# Mutating a minibinder against TsaE

The target is TsaE from Chlamydiifrater, the ATPase subunit of the tRNA threonylcarbamoyltransferase complex.

Target sequence: MGGCRRIESYSREETLLAGERLGRELPMGCLVLLFGDYGVGKTEFVRGVVEGYLGDHAGREVASPSFSGLFTYENNGRRVLHYDLYRFSNLFDTSIFEDAEDSDILCVEWPEKMGEVAATFREIVEVRIVSLGKNRRDIAITSPRNDLWGCREG

Starting binder, 82 residues: QRPFPKKKILSFALHLVEAVLKHYIEEIPDPEERREVLEEMDIFLEKAREVIERNKSNMSPEEYDAQISMVNRLLEEVKKRQ

Predicted starting complex, target first:
Amino acid sequence: MGGCRRIESYSREETLLAGERLGRELPMGCLVLLFGDYGVGKTEFVRGVVEGYLGDHAGREVASPSFSGLFTYENNGRRVLHYDLYRFSNLFDTSIFEDAEDSDILCVEWPEKMGEVAATFREIVEVRIVSLGKNRRDIAITSPRNDLWGCREG
Amino acid sequence: QRPFPKKKILSFALHLVEAVLKHYIEEIPDPEERREVLEEMDIFLEKAREVIERNKSNMSPEEYDAQISMVNRLLEEVKKRQ
């Protein structure tokens, strides 16, 4: 039995705050999969996750991944790897073999391009962002094993 | 603790290479970009092989065989496309 949380967001700021709340709750080594159309707010949500997981302002100074498929964010011995699989340039950076560890958080945008990778992770969170028009977003956060997010919370 | 601390990362990375090669490399419209991605993959996979070999004593024989076989197969697939 999995858990889920649904959040209706009315602004970029609310989407970022939803990410921050999740980031503060994530266990080490978690895989975060972000589903949603181009421009729906996935990167803003990830910036929230980075800020919530790594601490103050960690997500605000980091450049958009629009020119690179992988960004690494670090603070206080914690690390988040942010993959954007929309493009494939600069995606295969050997630095992960030197720097990354299984304890790191992985955030993956466009995870449908990966196929079967989720099978190797014990802690998986799926985030689905759907536009409801204008600035409105439905954000569904699902965890197969974690009741912390509860399916009945609004 | 002495477990290989990059096991999930390595598995993720190898499966990502496989997915792109199998399903997306031919869909990259710019031939120069496609060539560059293949070159990145080649370098990336050679490094992955080095890491696996360096950590062989920290893996079960089955895990080592599976990972090294996958890297070698993927390197062949990259080179065919170059």

The site combines a hydrophobic surface (target Y83, L85, F88, L91, F92, F97, L106, V108, M114, V117 and F121) with an acidic stretch running from target E98 to D102. The binder meets it with helix 1, helix 2 and a short N-terminal loop.

None of these binders has been made or tested; all structures and binding outcomes are computed. Each round mutates the current lead, meaning the best design so far.

## Round 1: F12E and V20F

Once F12E and V20F are introduced, the binder is predicted to bind far more loosely. In the starting design, both residues lie on helix 1: F12 nestles among target Y83, L106, V108, M114, V117 and F121, while V20 touches target F88 and F92.

The variant cannot be placed reliably, so its contacts are unknown. Burying a carboxylate among hydrophobic side chains is probably costly, and the larger residue at 20 may add crowding. Neither mutation is kept.

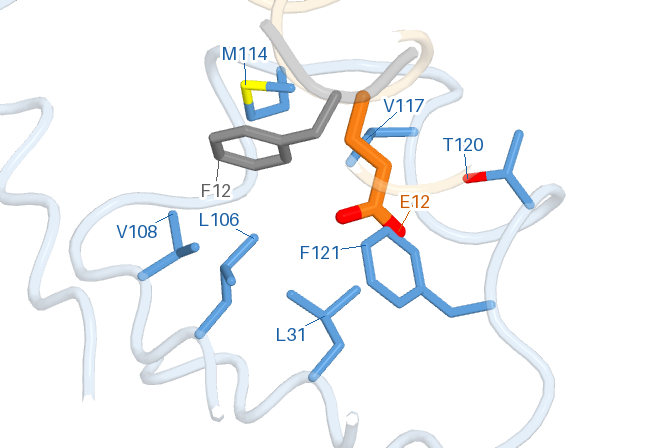
F12E, overlaid on the earlier design's pose near target L106, V108, M114 and F121, with the old side chain gray, the new one orange and target residues blue. Here and below, any dashes link polar atoms that lie close in one sampled model; a bond that most other predictions lack is treated as absent in the text.

## Round 2: F12Y and Y24D

Relative to the current lead, F12Y and Y24D make the predicted interaction much weaker. Binder Y12 stays in the pocket, gaining target I96 but losing V108 and V117. Further along helix 1, Y24 touches target F88 and K113, whereas D24 retains only F88.

The added hydroxyl may sit poorly in a nonpolar pocket, though the aspartate could share the blame. The starting design remains the lead.

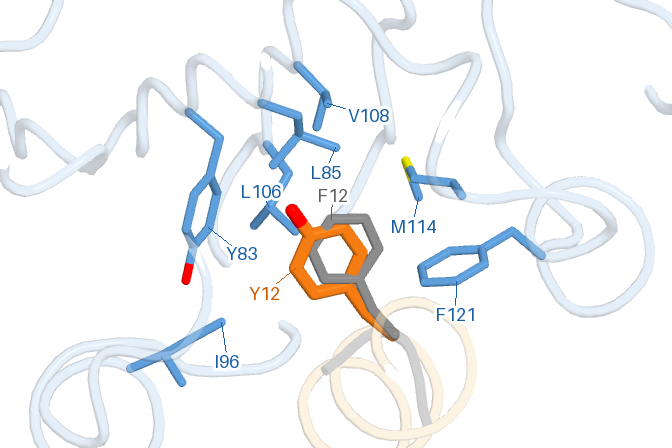
F12Y with target Y83, I96, L106, V108, M114 and F121.

## Round 3: S11Y and F44Y

Given S11Y and F44Y, the variant is expected to surpass the current lead in binding. On binder helix 1, S11 only grazes target T120, but Y11 rests against both V117 and T120. On helix 2, Y44 preserves the phenylalanine's contacts with target F92, D93, T94, I96 and F97.

The extra surface covered at 11 is a plausible source of the gain, while the partly polar surroundings of 44 may suit a hydroxyl. Their contributions cannot be separated. Both mutations are carried forward in the new lead.

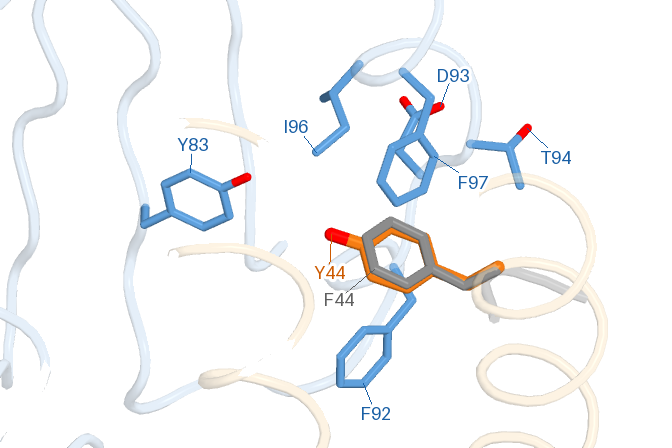
F44Y with target F92, D93, T94, I96 and F97.

## Round 4: P5K and K7T

The binder acquires P5K and K7T, with essentially no net effect on predicted binding. Position 5 in the loop and position 7 at the start of helix 1 hydrogen-bond to target D102 through their backbones, both before and after mutation. That probably explains why their side chains can change so freely. The lead is unchanged.

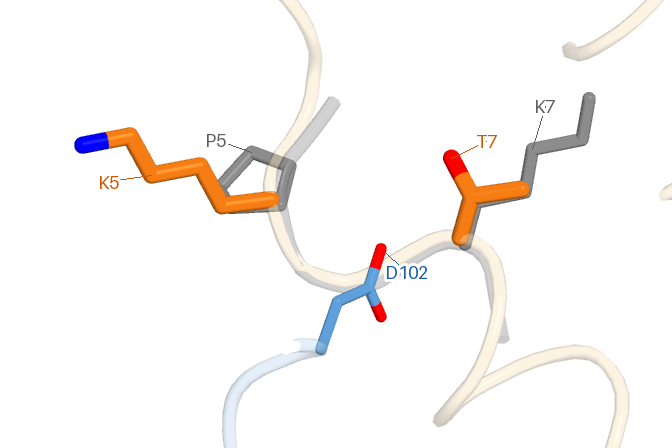
P5K and K7T beside target D102.

## Round 5: R2P and L10F

With R2P and L10F, predicted binding improves over the current lead. Binder position 2, in the loop, makes no lasting target contact as either residue. On helix 1, F10 takes over the contact of L10 with target F97, while binder K6 loses its own contact with that ring.

An aromatic partner may suit F97 better than leucine does, although an indirect effect of the proline cannot be excluded. This variant becomes the lead, retaining the tyrosines at 11 and 44.

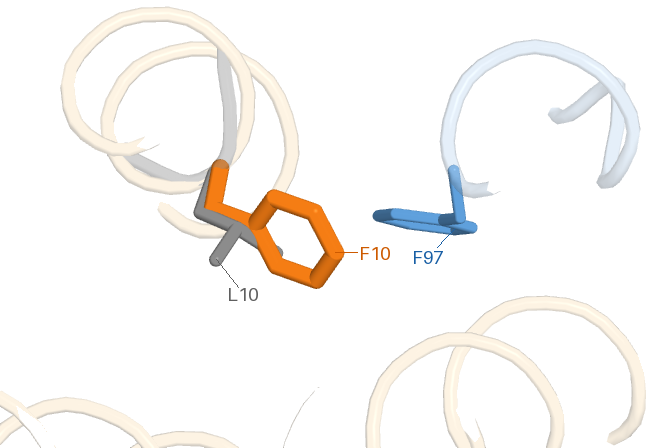
L10F beside target F97.

## Round 6: K8Y and I9T

The K8Y and I9T variant is predicted to bind far more weakly than the current lead. Early in the lead's helix 1, K8 lies against target D102 and F121, and I9 against A100 and E101. Both backbones hydrogen-bond to D102.

No dependable pose emerges for the variant. Removing a positive charge beside an acidic loop, together with some hydrophobic bulk, may unsettle this end of the helix. Both mutations are dropped.

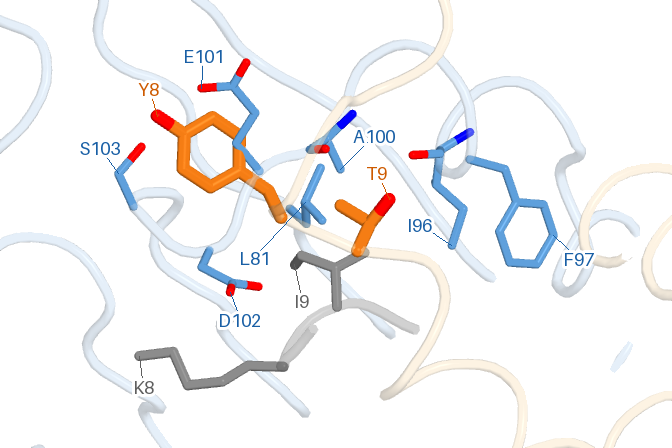
I9T and K8Y, overlaid on the earlier design's pose near target A100, E101 and D102.

## Round 7: F12V and E40R

With F12V and E40R in place, the binder is predicted to hold the target more loosely. Binder V12 touches target M114 and F121 but gives up the phenylalanine's contacts with Y83, L106, V108 and V117. Position 40 on helix 2 only skims the target around L91 and F92, with either charge.

An underfilled pocket is the likelier explanation, and the lead stands.

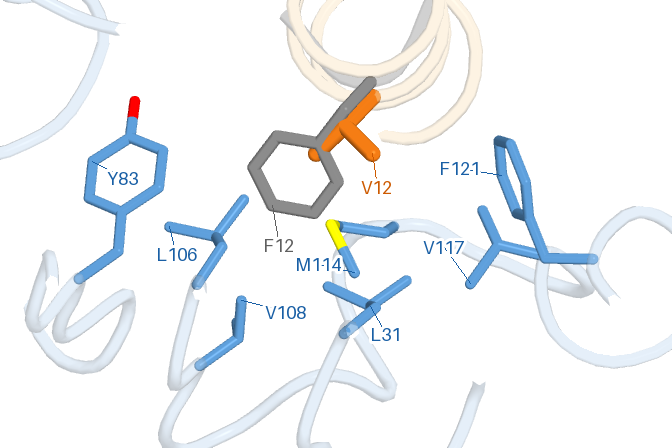
F12V with target Y83, L106, V108, M114, V117 and F121.

## Round 8: P5K and K7T

Applied to the present lead, P5K and K7T make the modelled interaction neither appreciably stronger nor weaker. As in round 4, both binder positions keep their backbone hydrogen bonds to target D102, again suggesting that the main chain does the work here. The pair is not adopted.

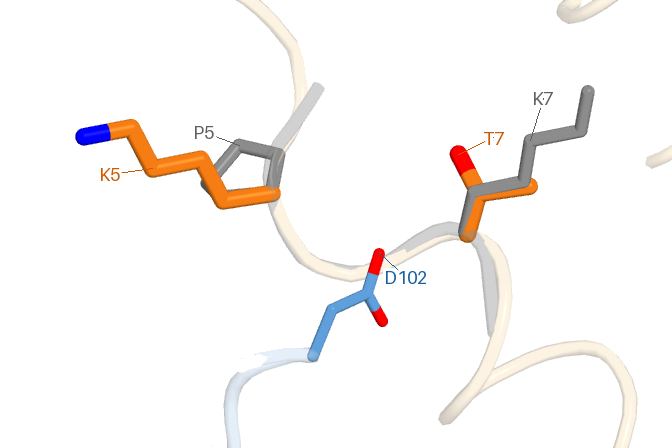
P5K and K7T with target D102.

## Round 9: P5K and A48M

Given P5K and A48M, the variant is expected to fall short of the current lead. Binder K5 maintains the backbone bond to target D102, and M48 on helix 2 touches target F97, as alanine does.

Since P5K is tolerated alongside K7T, suspicion falls on the methionine. It may be too bulky beside F97, though the contacts alone do not explain the loss. The variant is set aside.

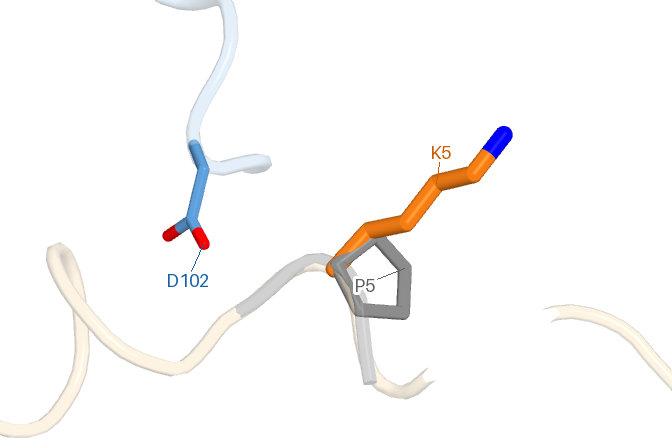
P5K beside target D102.

## Round 10: Y44I and V51Y

Changing helix 2 by Y44I and V51Y greatly impairs predicted binding. Binder I44 still reaches target F92 and F97 but loses the tyrosine's contacts with D93, T94 and I96. V51 touches target F97, whereas Y51 finds no stable partner. The backbone bond between binder P5 and target D102 also disappears.

A branched side chain apparently cannot span the surface that a ring covers at 44, but either mutation could drive the loss. Neither is kept.

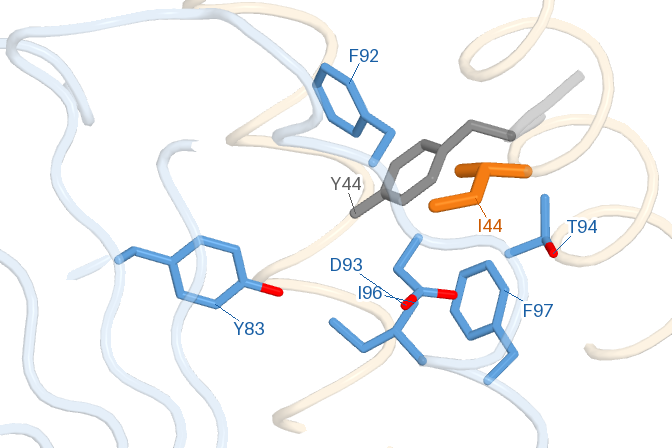
Y44I with target F92, D93, T94, I96 and F97.

## Round 11: F12H and K47F

With F12H and K47F, predicted binding deteriorates sharply. In the lead, F12 occupies the hydrophobic pocket, while K47 on helix 2 lies along target T94 and F97 and forms a salt bridge with E98.

The variant's placement is too uncertain to reveal new contacts. Histidine brings polar nitrogens to a greasy site, and phenylalanine cannot form the salt bridge, so both are plausible liabilities. The lead stays.

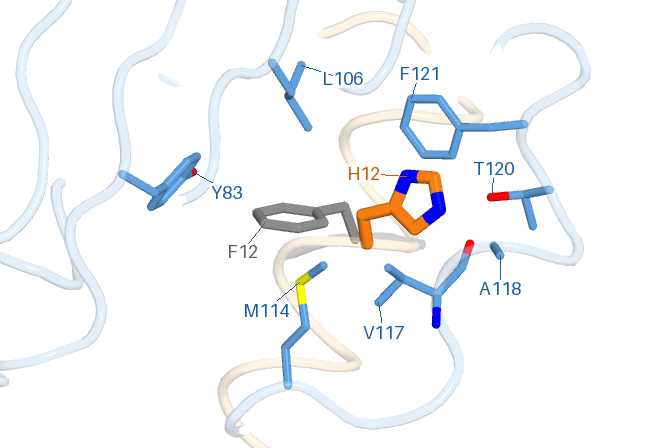
F12H, overlaid on the earlier design's pose near target Y83, L106, M114 and V117.

## Round 12: Y11F and A13L

For the Y11F and A13L variant, computed binding is much weaker than that of the current lead. Binder F11 merely brushes target V117, where tyrosine engages both V117 and T120. Also on helix 1, A13 touches target F97, but L13 meets Y83 instead.

Binder L16 loses target L91 and binder Y44 loses target I96, suggesting that the larger leucine disturbs neighboring packing. The missing hydroxyl may matter too. Both mutations are discarded.

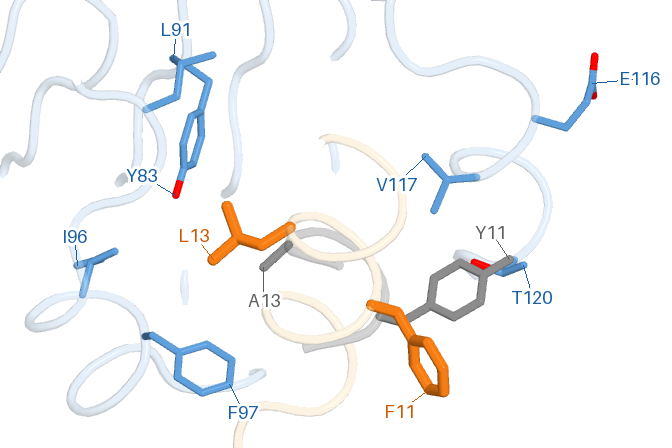
Y11F and A13L with target Y83, F97, V117 and T120.

## Round 13: F12L and A48K

Once F12L and A48K are made, the binder is expected to bind far more loosely. They replace the binder's ring in the target Y83/L106/V108 pocket and its small alanine beside target F97, and no trustworthy pose results.

Leucine may fit the pocket poorly. Yet the still smaller valine is less damaging in round 7, which suggests that a long, charged residue at 48 adds to the penalty. The lead is retained.

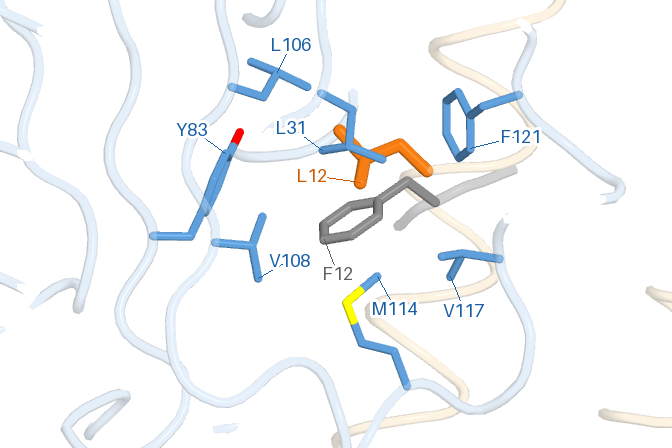
F12L with target Y83, L106, V108, M114 and V117.

## Round 14: L16V and R54K

Relative to the current lead, L16V and R54K weaken the predicted interaction. On binder helix 1, V16 keeps target L85, L91 and M114 but no longer reaches Y83 or F92. On helix 2, the salt bridge from R54 to target E98 dwindles to a glancing contact with K54.

Both swaps preserve chemical character but shorten the side chain, so reach seems to matter at one or both positions. Neither is carried forward.

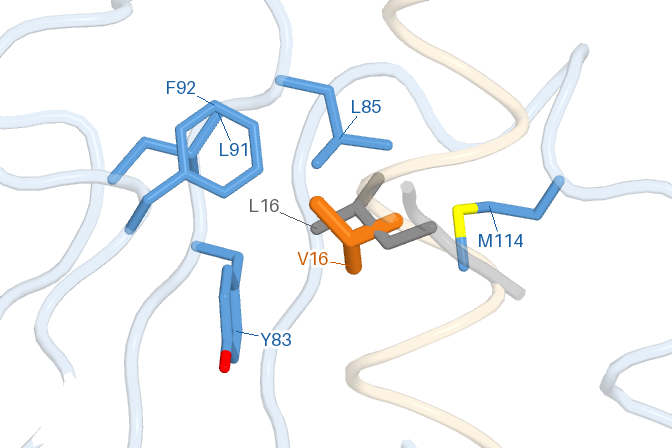
L16V with target Y83, L85, L91, F92 and M114.

## Round 15: P5R and I28T

Given P5R and I28T, the variant is expected to roughly equal the current lead. Binder R5 preserves the backbone bond to target D102. In the loop after helix 1, T28 loses the isoleucine's contact with target F88, which therefore seems peripheral. The lead does not change.

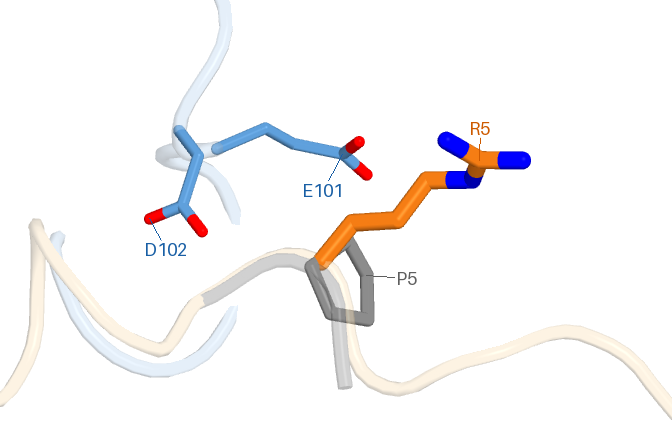
P5R with target E101 and D102.

## Round 16: I9T and Y11S

The binder is changed by I9T and Y11S, and predicted binding suffers. Binder T9 keeps its contact with target A100 and its backbone bond to D102, trading packing against E101 for a hydrogen bond to that residue's backbone. S11 loses hold of target V117 and T120.

Restoring the original serine supports the idea that tyrosine helps at 11, but I9T also appears in the weakened variant of round 6 and may contribute. Both are dropped.

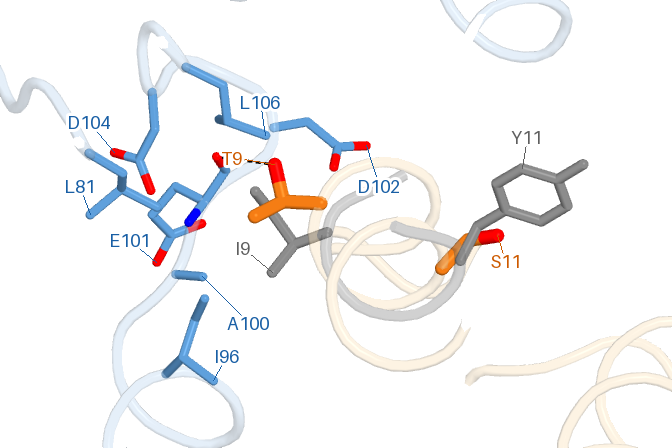
I9T and Y11S with target A100, E101 and D102.

## Round 17: K7T and Y24L

With K7T and Y24L, predicted binding persists about unchanged. Binder T7 keeps the backbone bond to target D102. L24 loses the tyrosine's contacts with target F88 and K113, but binder E27 now touches F88 and forms a salt bridge with K113, perhaps compensating.

This tolerance points toward F12Y as the larger problem in round 2, although aspartate at 24 could be harsher than leucine. The lead stands.

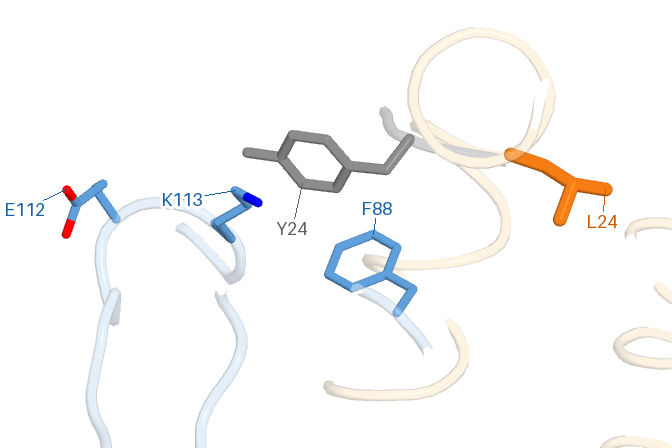
Y24L with target F88, E112 and K113.

## The best design

The best design is the round 5 variant, carrying R2P, L10F, S11Y and F44Y. Its interface is modelled with confidence, and it is predicted to bind better than the starting design.

Final sequence: QPPFPKKKIFYFALHLVEAVLKHYIEEIPDPEERREVLEEMDIYLEKAREVIERNKSNMSPEEYDAQISMVNRLLEEVKKRQ

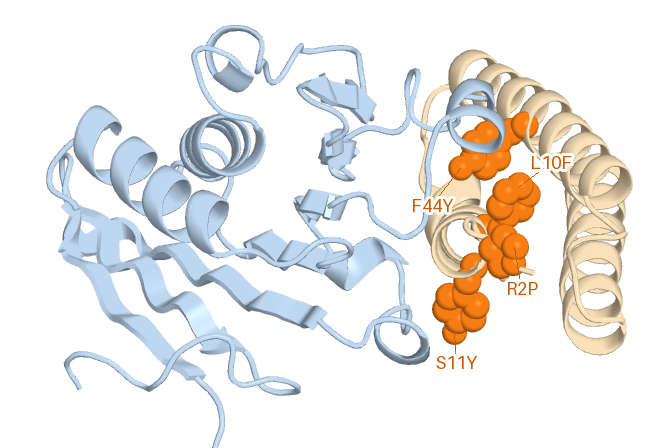
The final complex, with the target pale blue, the binder pale orange and the side chains that differ from the start shown as orange spheres.

## What this target wants

Because the mutations come in pairs, preferences at single positions are inferences. The predictions most consistently favor phenylalanine at binder position 12, in the pocket formed by target Y83, L106, V108, M114 and V117. Every variant replacing it fares worse, whether the substitute is charged, polar or aliphatic. Nearby, the models favor leucine at 16 to reach target Y83 and F92, and tyrosine at 11 to cover V117 and T120.

Around target F92 and F97, they favor aromatic residues at binder positions 10 and 44, with compact side chains at 13, 20, 48 and 51. Added bulk at those compact positions always accompanies weaker predicted binding.

Along the acidic stretch, the predictions favor keeping binder K47 and R54 paired with target E98, and K8 and I9 beside target A100 to D102, with the backbone hydrogen bonds to D102 intact. Binder positions 5, 7, 24 and 28 accept some substitutions without predicted gain. The main changes to avoid are adding polarity at the hydrophobic core, shortening the side chains that reach into it, and removing the positive residues that face the target's acids.